Designing a minibinder against an AbiEi antitoxin

This site asks a binder to pair with a row of acidic side chains while covering an aromatic patch on the same helix and meeting the polar groups of a nearby loop. It belongs to a transcriptional regulator from Coriobacteriia, the AbiEi antitoxin of a type IV toxin-antitoxin system.

Target sequence: MTKYEDIFDIAADNHGLITSVQAREAGITNNELVQYAKRGRVTKVGHGLYQLTQWIPEQNDAYAWAVMSVGPSAVLYGESVIAMLGLAPTNPTRTFVATPRRCRRALPESLKVEWVNGIEPGAIYDGIPCQSAYDAILACKGKMLPERLLTAAETARKQGFISKQEFRSLKKELEGADASKTAE

Starting 66-residue binder: MREKPRRMIKARLKQQNELMKQGDPYWFETVMNLYKYAKKKGLEDDFLKYLSDHPKLAREFYRKAS

Predicted structure:
């Protein structure tokens, strides 16, 4: 089994992407990964982040790239989850990513990264760690129109991302009388 | 049982079939990796069906795999 075969196995399930950390965990040194890049077998697409050179673009590749660019504990967040799941019409100009660990590295301007203490993925969609639909909709309270968030919640229920009971709870949260308080 | 691994295998096989015709030096290794991947995902029959529908690719793949 060649080390390129190991790279392929990891990346094929992951939007064509592999991190230097994932490669090392599989016994592939950083030097070997750089050599595969030099020979055109992978392409560097970020800090410690590579993609199979002949990768055929898939619908959610940009979201996978965003989360992996931030780090192994990063989570697709808020409006970007609504967009990825197609829960409501939205076209954010930046991809929202949350992480429990501060990232001191300069990151692309296309990413809006927030430090959120203790955040963990509530779901994995298309191999991408993300907030649950429930939490993503709540994270957009006060940032998107309430009617749009209710539409997203109903779509999430119809598509099976949340239960009927979760929908009722979410509707109550979105309609809550907390305009006299700061956002929570 | 996801449609995504099945779609990925088909798309990659189509791509590699074209690259084979163009003389790409890595097509066989990639197709072999796709075969092993398909087996791991329980999609070996889907892989073999694609080959049966594309006889030139199948001939070249089996020739090099032997």
């Amino acid at each position: 089994m060649t080390k390129y075969e190991d790279i392929f196995d990891i990346a094929a399930d992951n939007h064509g992407l592999i991190t230097s950390v994932q490669a090392r965990e599989a016994g592939i040194t950083n030097n070997e990964l750089v050599q595969y890049a030099k020979r055109g077998r992978v392409t560097k697409v970020g800090h410690g982040l590579y993609q199979l050179t002949q990768w055929i673009p898939e619908q959610n590749d940009a979201y996978a790239w965003a989360v992996m660019s931030v780090g192994p504990s990063a989570v697709l967040y808020g409006e970007s989850v609504i967009a990825m799941l197609g829960l409501a019409p939205t076209n954010p100009t930046r991809t929202f990513v949350a992480t429990p660990r501060r990232c001191r590295r300069a990151l692309p301007e296309s990413l809006k990264v927030e430090w959120v203490n203790g955040i963990e993925p509530g779901a994995i969609y298309d191999g991408i760690p993300c907030q649950s639909a429930y939490d993503a909709i709540l994270a957009c309270k006060g940032k998107m129109l309430p009617e749009r968030l209710l539409t997203a919640a109903e779509t999430a229920r119809k598509q099976g991302f949340i239960s009927k009971q979760e929908f009722r709870s979410l509707k109550k949260e979105l309609e809550g009388a907390d305009a006299s308080k700061t956002a929570e | 049982m996801r449609e995504k691994p099945r779609r990925m295998i088909k798309a990659r096989l189509k791509q590699q079939n074209e690259l084979m015709k163009q003389g790409d030096p890595y097509w066989f290794e990639t197709v072999m990796n796709l075969y092993k991947y398909a087996k791991k995902k329980g999609l070996e029959d889907d892989f073999l069906k694609y080959l049966s529908d594309h006889p030139k690719l199948a001939r070249e793949f089996y020739r090099k795999a032997s």

All structures and binding outcomes here are computed, and none has been tested by experiment.

At the start, the binder's first helix meets target loop residues including Q54 and I56. Its second helix faces the target's F8, R41 and acidic row of E5, D9 and D13. Each trial alters the best design so far, initially this starting binder.

1. A11->W, in the binder's first helix, is predicted to bind far worse. Alanine only grazes target I56, and with tryptophan the binder can no longer be placed reliably. The large indole probably lacks room beside this loop.

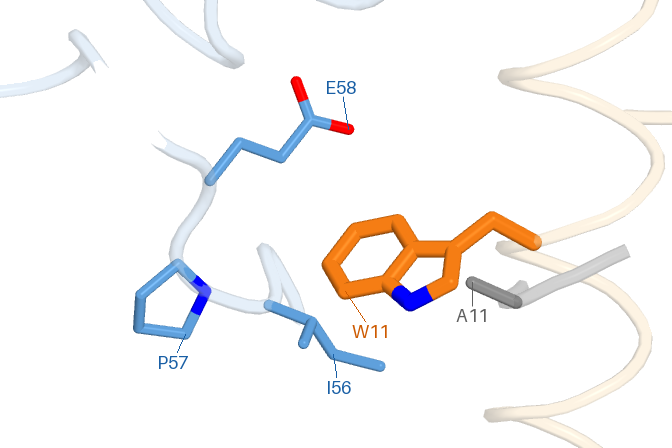
A11->W beside target I56, P57 and E58, with the old side chain gray, the new one orange and target residues blue. Only one of the repeated predictions is pictured each time, with dashes for its possible hydrogen bonds; the text goes by what most predictions agree on, which may be fewer bonds.

2. K40->H, in the second helix, is expected to reduce affinity. Lysine forms a salt bridge with target D9, whereas the histidine variant has no dependable bound arrangement. Shorter and mostly uncharged, histidine is likely a poor partner for that carboxylate.

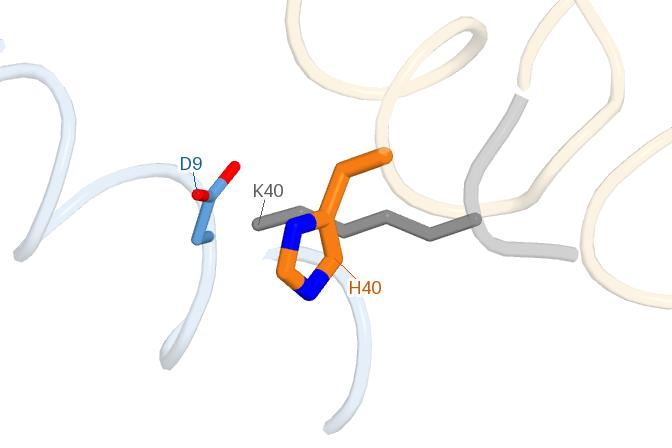
K40->H near target D9.

3. P5->R and D53->E together bring a large predicted gain, and both are carried forward. In the first helix, arginine forms a salt bridge with target D13, where proline has no lasting contact. Position 53, in the third helix, makes no steady contact with either side chain. Binder L19, E29 and Y37 gain contacts with target Q54, M1 and F8 respectively, while binder N33 leaves target E5. The new charge pair is a plausible cause, but this trial does not separate the changes.

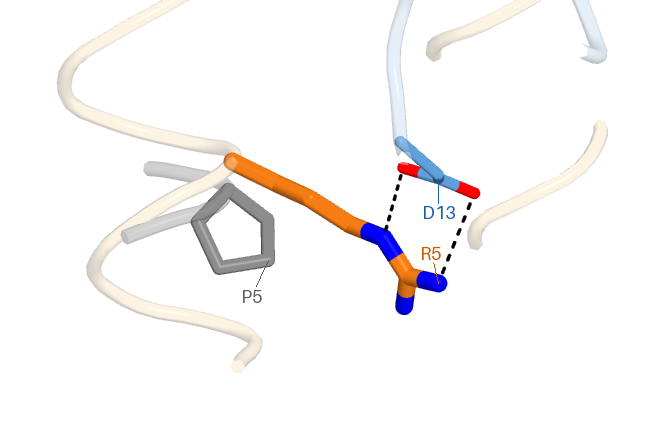
P5->R near target D13.

4. With D24->N, in a binder loop, the modelled interface deteriorates. Aspartate hydrogen-bonds to target Q54, which asparagine hardly contacts. Binder Q16 and L19 also lose hold of Q54, suggesting that the carboxylate helps position it. A new salt bridge from binder K41 to target D9 does not compensate.

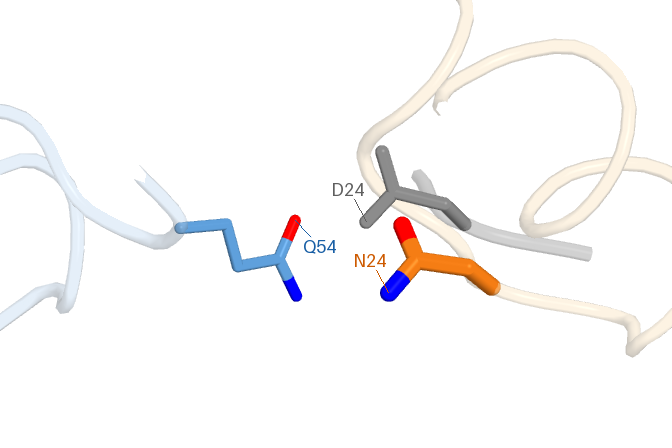
D24->N beside target Q54.

5. R5->N is predicted to bind worse. The salt bridge to target D13 gives way to a glancing contact from the short, neutral amide. This supports a contribution from the arginine itself, beyond simply replacing proline.

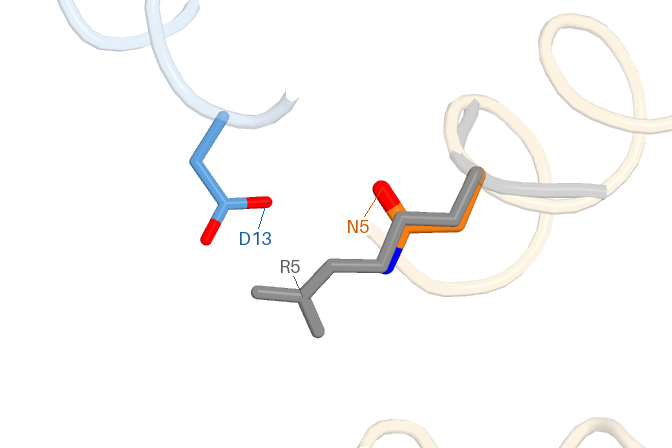
R5->N near target D13.

6. K41->R, in the binder's second helix, is expected to enhance affinity and is kept. Lysine pairs only with target D13, while arginine bridges both D9 and D13 and hydrogen-bonds to the D9 backbone. Its broad guanidinium group seems suited to acids one helical turn apart. Elsewhere, binder N33 regains target E5 and binder E29 leaves target M1.

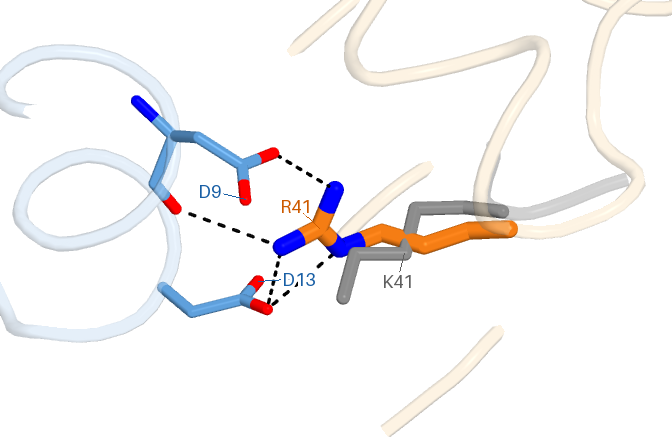
K41->R with target D9 and D13.

7. Q15->V, in the first helix, gives a large predicted loss. Both side chains rest against target I56, but valine loses glutamine's hydrogen bond to the target Q54 backbone, and binder L19 also leaves Q54. Valine may be too short to reach along this loop, and its branching may also disfavor the helix.

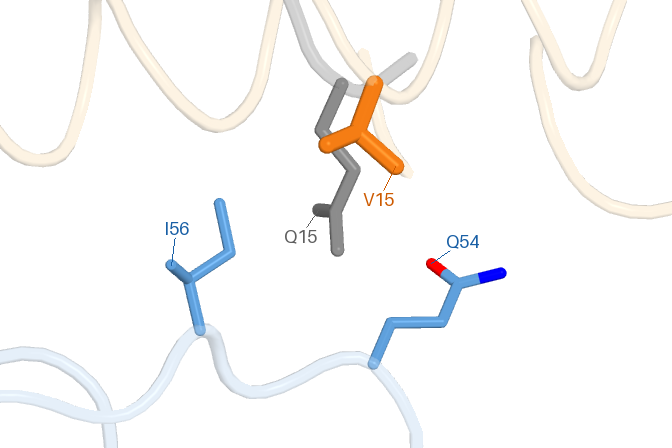
Q15->V with target Q54 and I56.

8. A11->Y is predicted to bind worse. Tyrosine, like alanine, only brushes target I56, so the contacts do not explain the result. Taken with tryptophan, it suggests that bulky rings fit poorly here.

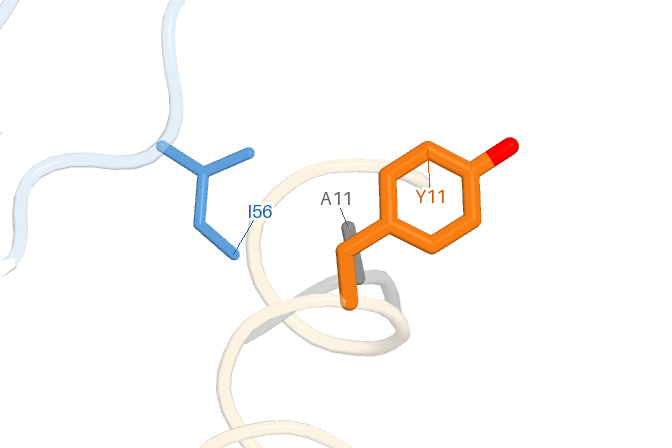
A11->Y beside target I56.

9. The modelled interface deteriorates with L34->D, in the second helix. Leucine lies against target F8, while aspartate scarcely reaches it and probably brings an unwelcome charge to a nonpolar patch. Binder M8 and R12 pick up target A12 and F8 respectively, but binder Q15 and L19 lose interactions with target Q54, as does binder Y26 with target R41.

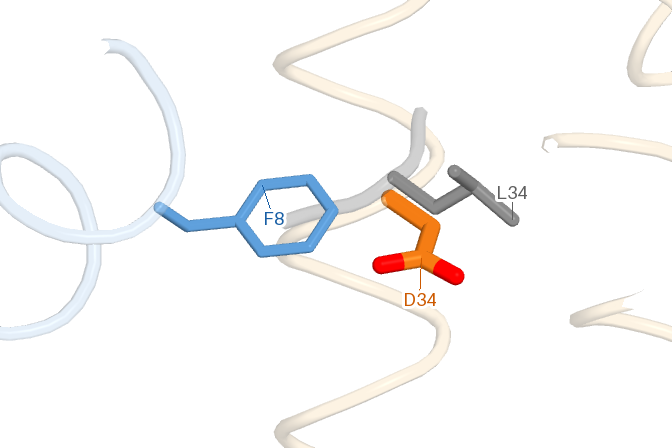
L34->D beside target F8.

10. R5->T combined with Y37->N is expected to reduce affinity sharply. Beforehand, binder R5 pairs with target D13, and Y37 in the second helix covers target F8, A12 and D13 while hydrogen-bonding to D13. Afterwards, the binder's placement is uncertain. Removing both partners of D13 along with the aromatic cover may be responsible, though each change's share is unknown.

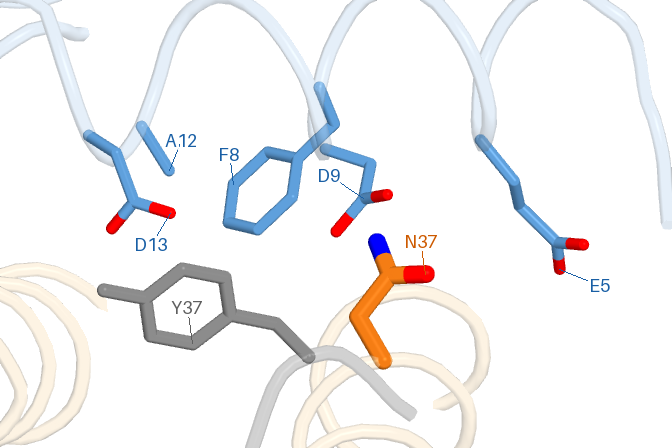
Y37->N among target E5, F8, D9, A12 and D13.

11. E29->V, in the second helix, brings a predicted loss. It trades a salt bridge with target R41 for nonpolar contact with target Y4. The charge pair appears to be worth more than the packing that valine offers.

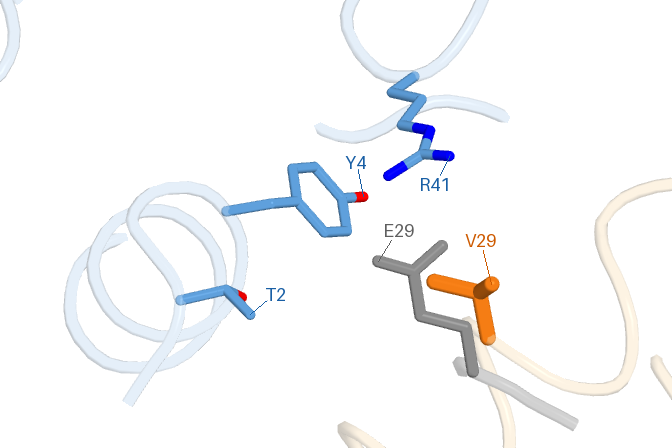
E29->V with target T2, Y4 and R41.

12. With N33->A, in the second helix, the modelled interface improves, and the change joins the best design so far. Alanine keeps asparagine's contacts with target E5 and F8 and adds target Y4, while binder R12 now reaches F8. A small, helix-favoring side chain probably lets the surfaces sit closer without burying a polar amide.

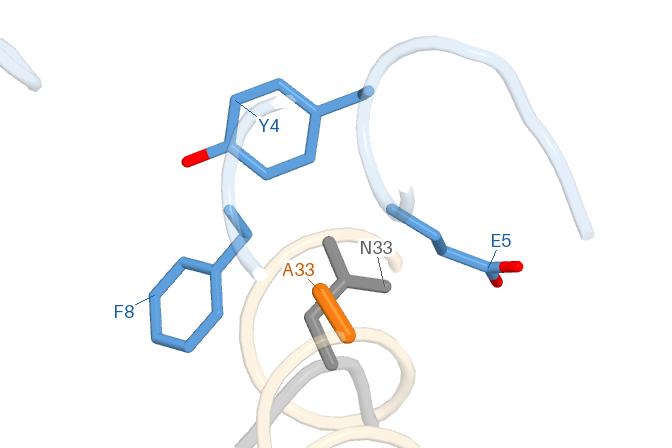
N33->A with target Y4, E5 and F8.

13. A33->W is predicted to bind far worse. Tryptophan still meets target Y4 and E5 but loses F8, and binder E29 loses contact with Y4. Nonpolar character alone is apparently insufficient, and the indole may wedge the helices apart.

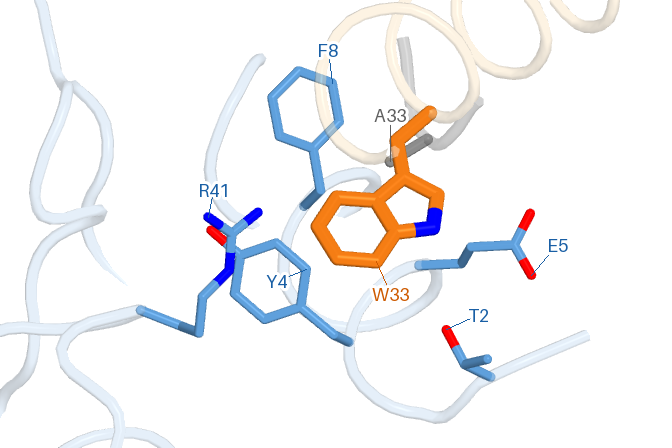
A33->W among target T2, Y4, E5, F8 and R41.

14. Q15->Y leaves predicted binding about the same and is not adopted. Tyrosine gives up the hydrogen bond to the target Q54 backbone but lies against both Q54 and I56. Compared with valine, this suggests that reaching Q54 matters more than the particular bond made.

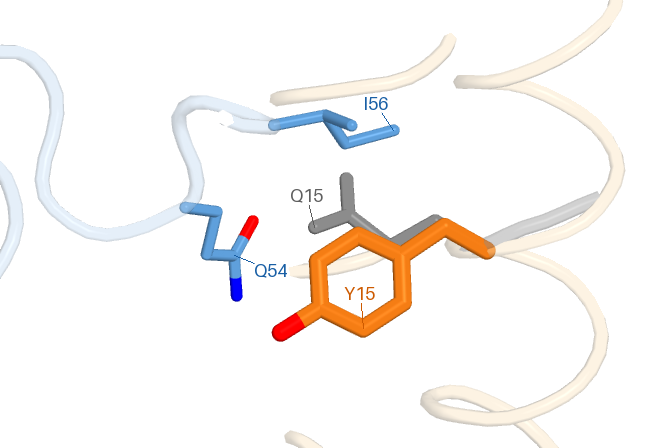
Q15->Y with target Q54 and I56.

15. L19->A, in the first helix, makes little difference to expected affinity, so leucine stays. Its contact with target Q54 nearly vanishes with alanine, implying that this packing contributes little by itself.

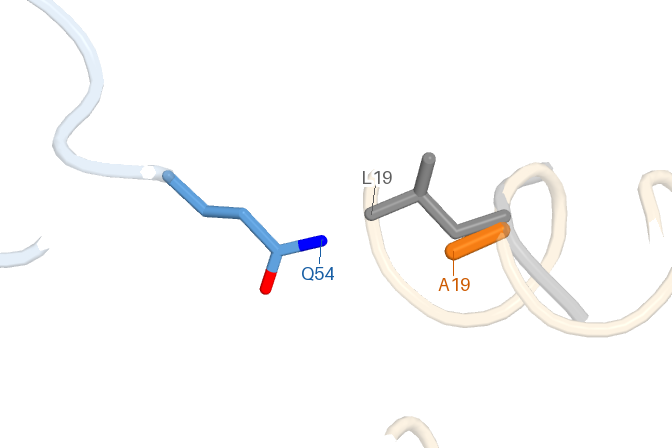
L19->A beside target Q54.

The best design overall comes from trial 12 and carries P5->R, N33->A, K41->R and D53->E. It is predicted to bind far better than the start, and its interface is modelled with confidence.

Final sequence: MREKRRRMIKARLKQQNELMKQGDPYWFETVMALYKYAKKRGLEDDFLKYLSEHPKLAREFYRKAS

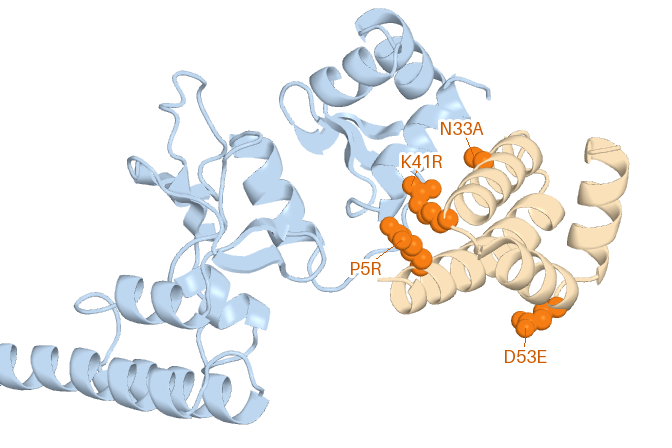
The final complex, with the target pale blue, the binder pale orange and side chains that differ from the start as orange spheres.

Along the target's acidic row, the predictions favor long, positive binder side chains: R5 at target D13, K40 at target D9, and R41 spanning both. Around target F8, they favor a small residue at binder position 33 and a nonpolar leucine at 34. Binder Y37 also covers this patch, though it is never varied alone.

Elsewhere, the predictions favor acidic binder residues at 29, facing target R41, and at 24, facing target Q54. Binder position 15 appears to need enough length to meet both Q54 and I56, which glutamine and tyrosine supply, while 19 tolerates alanine. The changes to avoid are bulky aromatics at 11 or 33, valine at 15, aspartate at 34, and neutral replacements for the charged residues at 5, 24, 29 and 40.